Mutational analysis of a minibinder against Flavobacterium ribonuclease Z

The starting design is a 93-residue helical minibinder set against ribonuclease Z from Flavobacterium, whose sequence here may cover only one domain. All structures, and all gains, losses and neutral results, are computed rather than measured.

Target: MKVEAHGHTNILKDTQGDLTAFIMKVSHEHKSFSDKNLVVDLSAHQSLTKKHLIEFTPLCRMHSKGKKSFVIVCENVNFTEMPKELVVVPTRQEALDLIEMDEIERDLGF

Starting binder: GKIEKVIIELAKELIRWFLYRFFIFSGNESFIREIKKKLENKSDEEKKVILNFAYEMLIKLFSHEKFVKFLKRNPKKAEKIKEFVEYLEKELQ

A model of the two together, with the target as the first chain:
């Protein structure tokens, strides 16, 4: 797992290819990430499906308790098919743009 | 009242849905169509109230310095929000 700090956001990139192990590691270490927005960068994975991404739901719920954004980067999944609580965008830049909008919404009380 | 709270939540959903789609979809036609679909079971009067709240929330976004700076960095996205503003102004005439 690679961790990049970007202002109020941590970008977590899975480098091992074992998604279950990645989720367990982030969940176990979540206290270290709970004070920032999270981008989960899955761009190294080639064939993820909705079924794979739904496994992030418990981690997403845990992170959302702290009023910080949780965004998944994954190219080949139709975001409109995801549960409403899972935000999936195709690129890292779109994830950062969306998080910037989330922060503005929180500032305005949306 | 309870009815006003439901209308405000629908307006918030429209703005959040637009912002989410704004970053992912390139097609103008699809988000306007989706807005119309979300409102298809509402009267013309209800639609105008919901769209008016959405417009007011959008004006609040333009008052935020970070939002304005974001649009300056993203001219294609600025064009899409202009189209959304134009749609709302037309509906609220």

The binder lies mainly along the target segment from D97 to F110. From binder helix 1, R16 forms a salt bridge with target E105, L19 rests against the same glutamate, and F23 meets target M101. Binder Y20 covers target V87 and L98 and hydrogen-bonds to the backbone of V88, while loop residue F25 reaches target F79. Helix 3 places M57, K60 and L61 around target F110, and the following loop residue, H64, hydrogen-bonds to target D107. Helix 4 runs K66, F67, F70 and R73 along target I104, M101, D97 and E100.

Each step mutates the parent, meaning the best design so far. Mutations always refer to the binder.

(1) R21G removes a helix 1 side chain that only grazes target F79 and T80. Predicted binding is weaker. Glycine makes no steady contact, binder Y20 loses its hydrogen bond to target V88, and binder F25 leaves target F79. Glycine favors helices poorly, so it may loosen the turn that positions these neighbors.

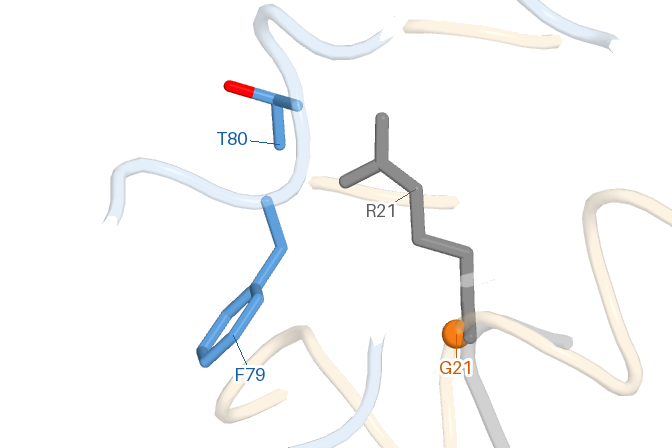
R21G near target F79 and T80, with the old side chain gray, the new one orange and target residues blue, as in all close-ups. Throughout, dashed lines are the polar contacts of just the one model drawn; the discussion ignores those that don't recur across predictions.

(2) R16V/K60Y/K66V replaces the salt bridge to target E105 and two lysines that lie against target F110 and I104, respectively. The result is a large predicted loss, and the complex cannot be modelled with confidence. Removing three positive charges opposite an acidic surface is a plausible cause, although the mutations cannot be judged separately.

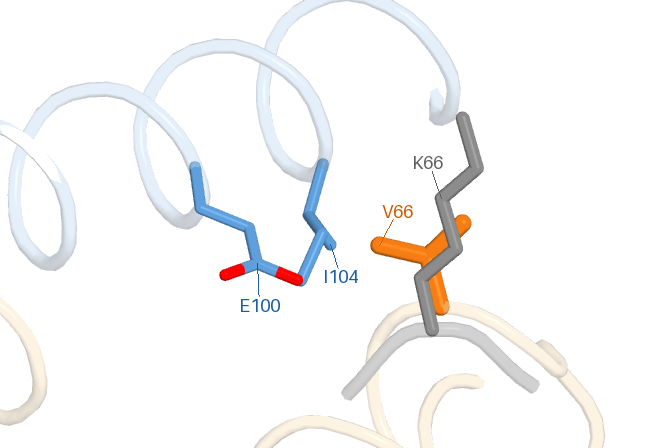
K66V with target E100 and I104.

(3) I24Y/K60L/K66W changes a helix 1 residue in marginal contact with target E94, along with the lysines on target F110 and I104. The variant ranks lower. The pose shifts, and W66 spreads over target D97, E100, M101 and I104, hydrogen-bonding to D97. However, Y24 and L60 touch the target only lightly, and although some other contacts form, binder Y20, F25 and L61 lose target L98, F79 and L108, respectively. The broad tryptophan contact seems not to compensate for the rearrangement.

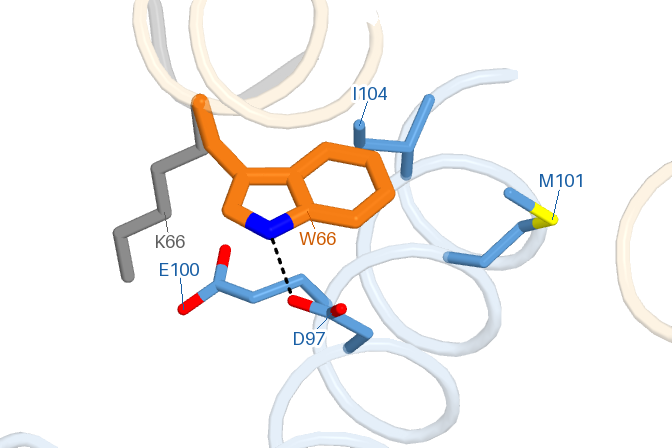
K66W with target D97, E100, M101 and I104, the old binder laid onto the new pose.

(4) Y20F/K60A/F70Q alters the tyrosine bonded to target V88, the lysine on target F110, and a helix 4 ring lying over target D97 and M101. This is a poorer predicted binder. F20 still covers target V87 and L98 but has no hydroxyl for the backbone bond, and A60 hardly reaches the target. Q70 keeps its neighbors and adds a hydrogen bond to target E100, while binder F67 loses target I104. The missing hydroxyl and reduced nonpolar surface could both contribute.

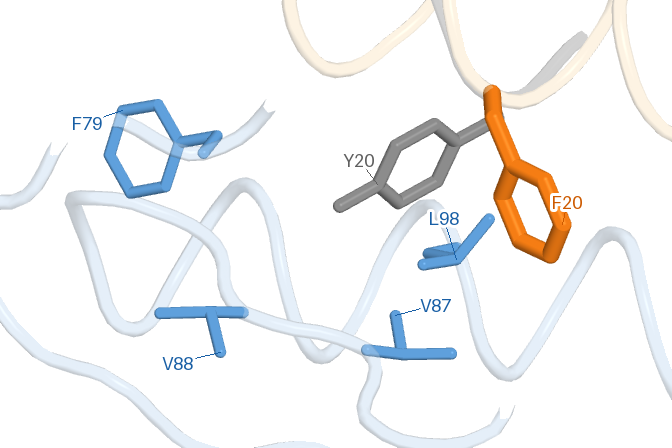
Y20F with target F79, V87, V88 and L98.

(5) R21L/M57L/F67W changes the arginine beside target F79 and T80, the methionine on target F110, and the helix 4 ring on target M101 and I104. Predicted binding is much weaker. No reliable placement emerges, so the new contacts are unknown. Tryptophan may be too large for position 67, but either leucine could share the responsibility.

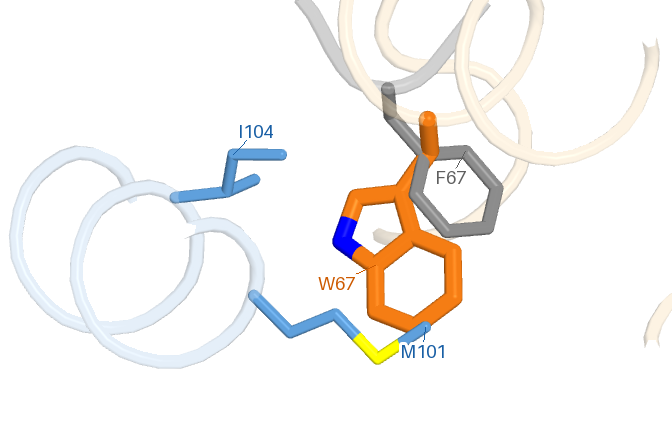
F67W with target M101 and I104.

(6) G27S/D44E/I59L alters one loop position and two in helix 3, none in steady contact with the target. The design ranks below the parent. The new residues also stay clear of the target, yet binder Y20 and H64 lose their hydrogen bonds and binder F25 loses target F79. An indirect effect on the binder's shape is possible, for instance if the loop depends on the flexibility of glycine.

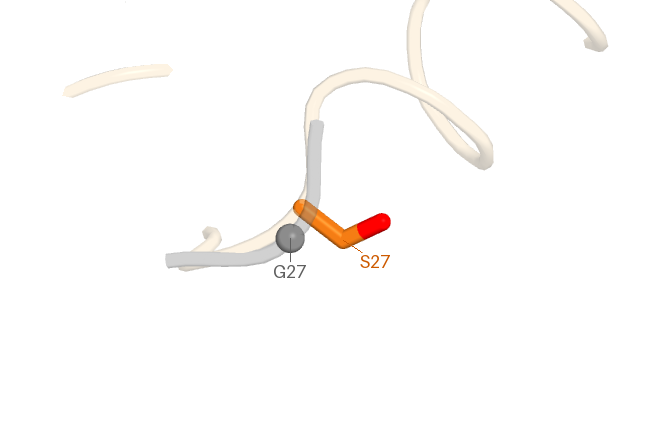
G27S, with no target residue close enough to be drawn.

(7) I24L/N74D/K77A changes two residues that brush target E94 and D97, respectively I24 and K77, and a loop asparagine with no steady contact. A large predicted loss follows, with no dependable model of the complex. The sparse original contacts do not explain it, though adding a negative charge and removing a positive one may be unfavorable near an acidic helix.

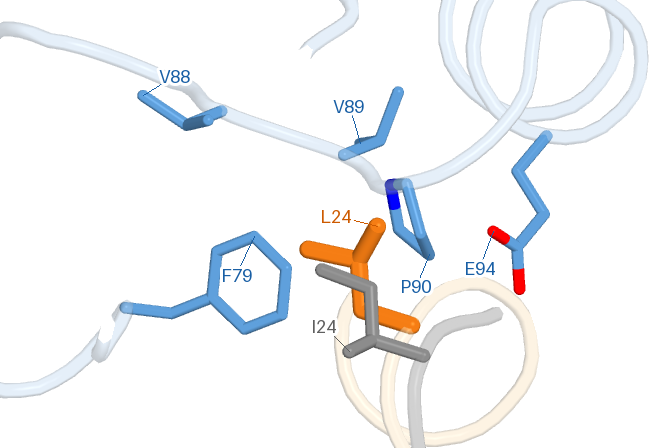
I24L with target F79, V88, V89, P90 and E94.

(8) F70L acts alone on the helix 4 ring that covers target D97 and M101. Predicted binding weakens. Leucine touches the same residues, binder L19 and L61 gain contact with target M101, and binder R73 pairs with target D97, but the hydrogen bonds from binder Y20 and H64 disappear. The larger, flat ring may hold the binder in a position that suits those bonds, a reading compatible with the loss for the F70Q combination in step 4.

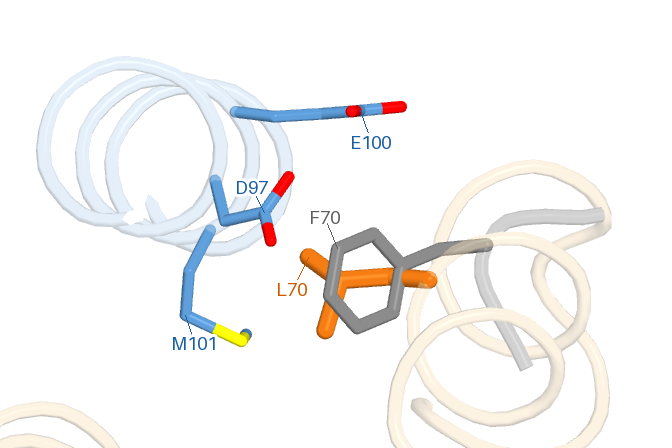
F70L with target D97, E100 and M101.

(9) I24E/F67W/R73H replaces the isoleucine near target E94, the ring on target M101 and I104, and the arginine paired with target E100. The variant ranks far lower, and its binding mode is uncertain. It brings an acid toward another acid, gives up a salt bridge and enlarges position 67. F67W is shared with step 5, which makes it suspect without isolating its effect.

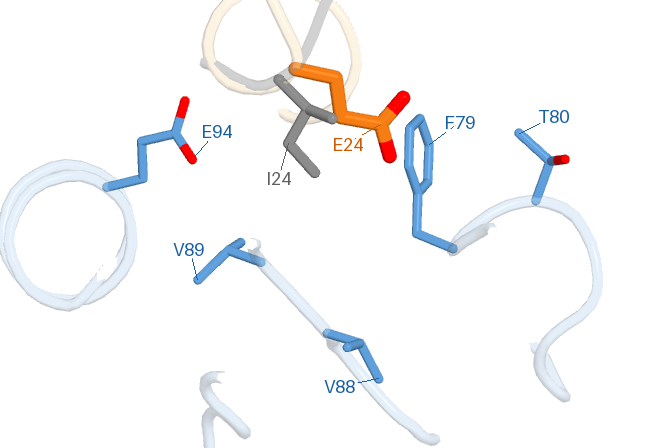
I24E with target F79, T80, V88, V89 and E94, the variant laid onto the earlier design's pose.

(10) L61M exchanges a helix 3 leucine that rests against target L108 and F110. Predicted binding is essentially unchanged, and the parent is retained. Methionine keeps the contact with target L108 but not with F110. The position appears to tolerate another nonpolar side chain of similar size.

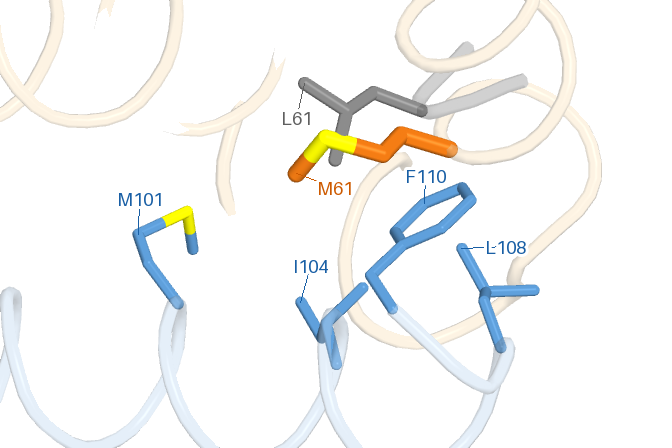
L61M with target M101, I104, L108 and F110.

(11) L61Y puts an aromatic ring in place of the same leucine on target L108 and F110. This gives a predicted gain, and the variant becomes the parent. Tyrosine keeps both contacts and extends to target I104 and E105. Its ring probably fills space along the target helix that leucine and methionine leave open.

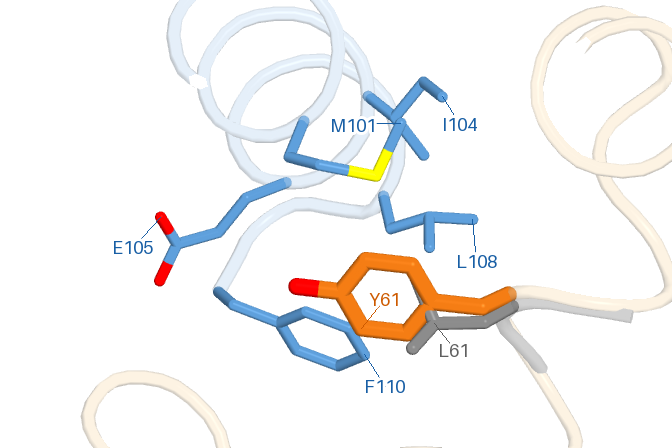
L61Y with target M101, I104, E105, L108 and F110.

(12) R16E reverses the charge of the helix 1 residue that lies against target E105 and forms a salt bridge with it. The variant is a much poorer predicted binder. E16 remains next to target E105, so an attractive pair becomes a pair of like charges, and binder Y20 loses its backbone hydrogen bond. A salt bridge between binder K77 and target D97 appears without rescuing the design. Together with step 2, this suggests that position 16 needs its positive charge.

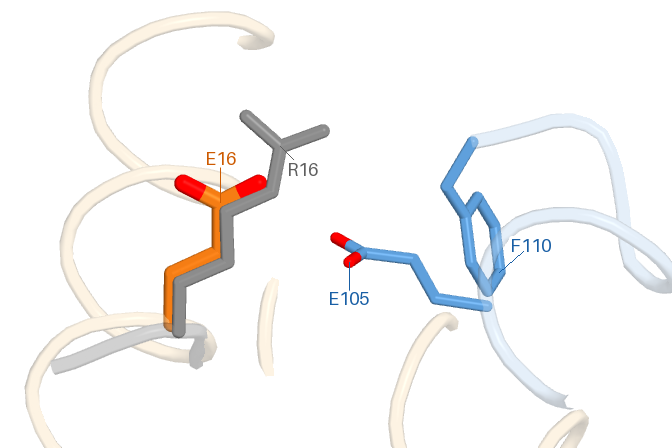
R16E with target E105 and F110.

(13) I24V/S26G/S63G shortens three side chains. In the current parent, I24 sits against target E94, D97, L98 and M101, the backbone of S26 hydrogen-bonds to target E94, and S63 skims target L108. The outcome is a predicted loss. V24 makes only faint contacts around target V89 and E94, neither glycine holds a steady contact, and the Y20 hydrogen bond is absent. Reduced packing and a more flexible backbone are both plausible causes.

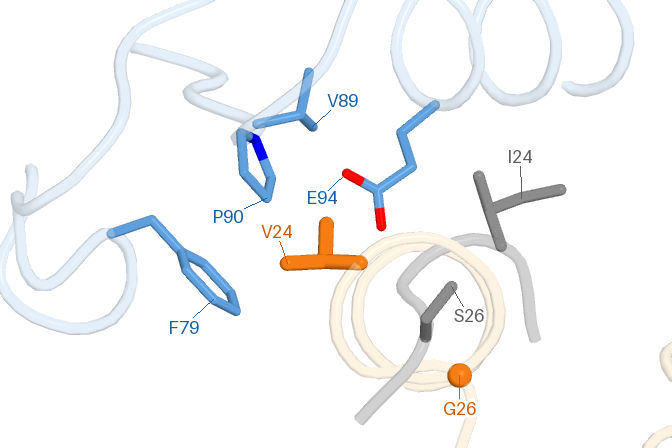
I24V and S26G with target F79, V89, P90 and E94, the old binder laid onto the new pose.

(14) K2E reverses a charge at the start of helix 1, where the lysine has no steady target contact. The variant ranks lower. Glutamate also makes no contact, and the one interface change is the salt bridge from binder K77 to target D97. The contacts do not account for the result, though long-range repulsion from the acidic site might.

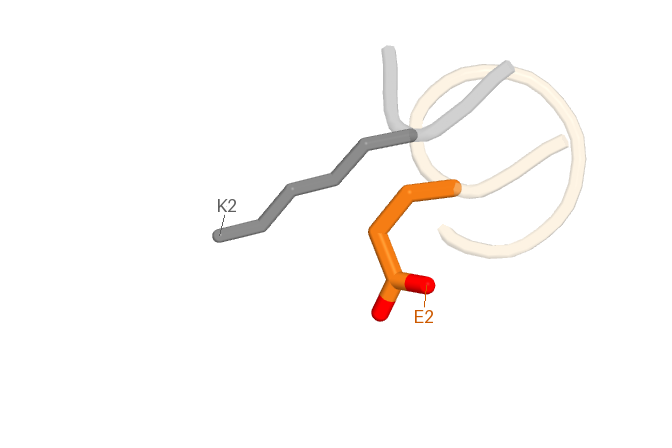
K2E, with no target residue close enough to be drawn.

(15) W17Q replaces a helix 1 tryptophan that makes no lasting contact with the target. Predicted binding is weaker than the parent's. Glutamine likewise stays off the target, and binder K77 again pairs with target D97. The interface offers no explanation, but the tryptophan may support the binder's own fold.

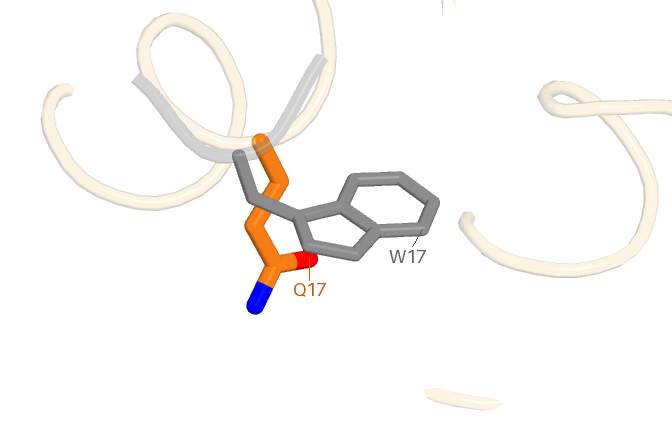
W17Q, with no target residue close enough to be drawn.

(16) F25M/D44P/K66R changes the loop ring on target F79 and P90, a helix 3 aspartate away from the interface, and the lysine on target I104. The variant is a better predicted binder and becomes the parent. M25 keeps both contacts and adds target V89, while P44 stays off the target. R66 retains target I104, lies against E103 and forms salt bridges with E100 and E103. Arginine plausibly suits this acidic patch in a way that valine and tryptophan cannot, and flexible methionine may fit its nonpolar site more closely. The gain cannot be assigned to any one mutation.

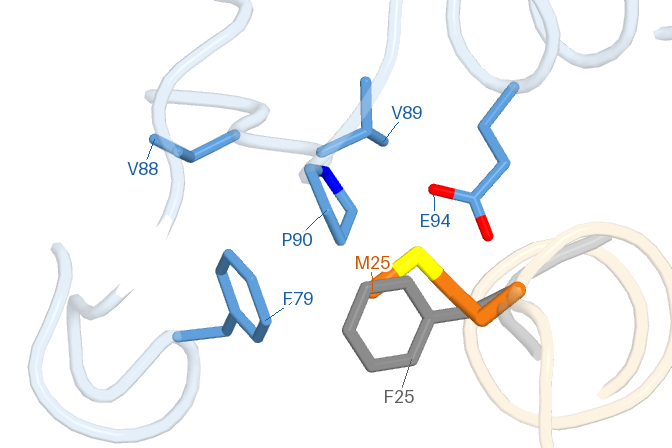
F25M with target F79, V88, V89, P90 and E94.

(17) F67M replaces the helix 4 ring seated on target M101 and I104. Predicted binding falls sharply, and the binder can no longer be placed with confidence. This single mutation shows that nonpolar character alone is insufficient here in the model. Since both tryptophan-containing variants also rank far lower, the site probably favors the particular size and shape of phenylalanine.

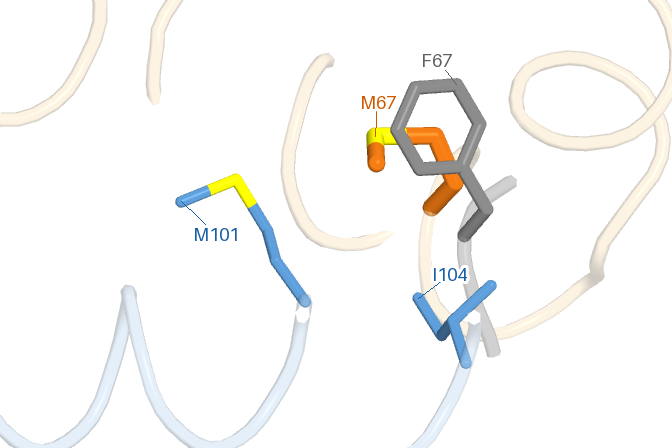
F67M with target M101 and I104.

The best design is that of step 16, which carries F25M/D44P/L61Y/K66R. It ranks far above the starting design, and its interface is predicted with confidence.

Final binder: GKIEKVIIELAKELIRWFLYRFFIMSGNESFIREIKKKLENKSPEEKKVILNFAYEMLIKYFSHERFVKFLKRNPKKAEKIKEFVEYLEKELQ

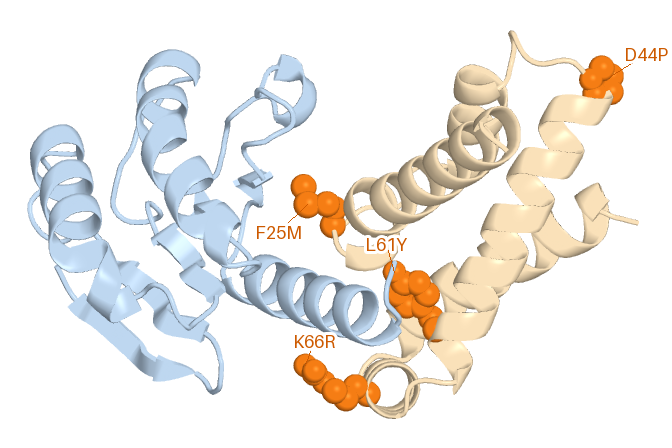
The final complex, with the target pale blue, the binder pale orange and the side chains that differ from the start shown as orange spheres.

The predictions favor a binder that covers the target's nonpolar stripe of L98, M101, I104, L108 and F110 and sets positive charges against the acids beside it. On the binder, the clearest preferences are phenylalanine at 67 and 70, over target M101, and tyrosine at 61, spanning target I104, L108 and F110. Arginine at 16 is favored opposite target E105. Arginines at 66 and 73 complement target E100 and E103, although neither is tested alone.

At the other end of the site, the best model uses binder Y20 for both packing and a hydrogen bond to the target V88 backbone, I24 against target L98 and M101, and M25 against target F79, V89 and P90. Binder S26 and H64 add hydrogen bonds to target E94 and D107. The predictions argue against an acid facing target E105, non-aromatic replacements at binder 67 and 70, and glycine at 21. They also give no reason to treat positions off the interface as free to change, since K2E and W17Q each lower predicted binding without touching the target.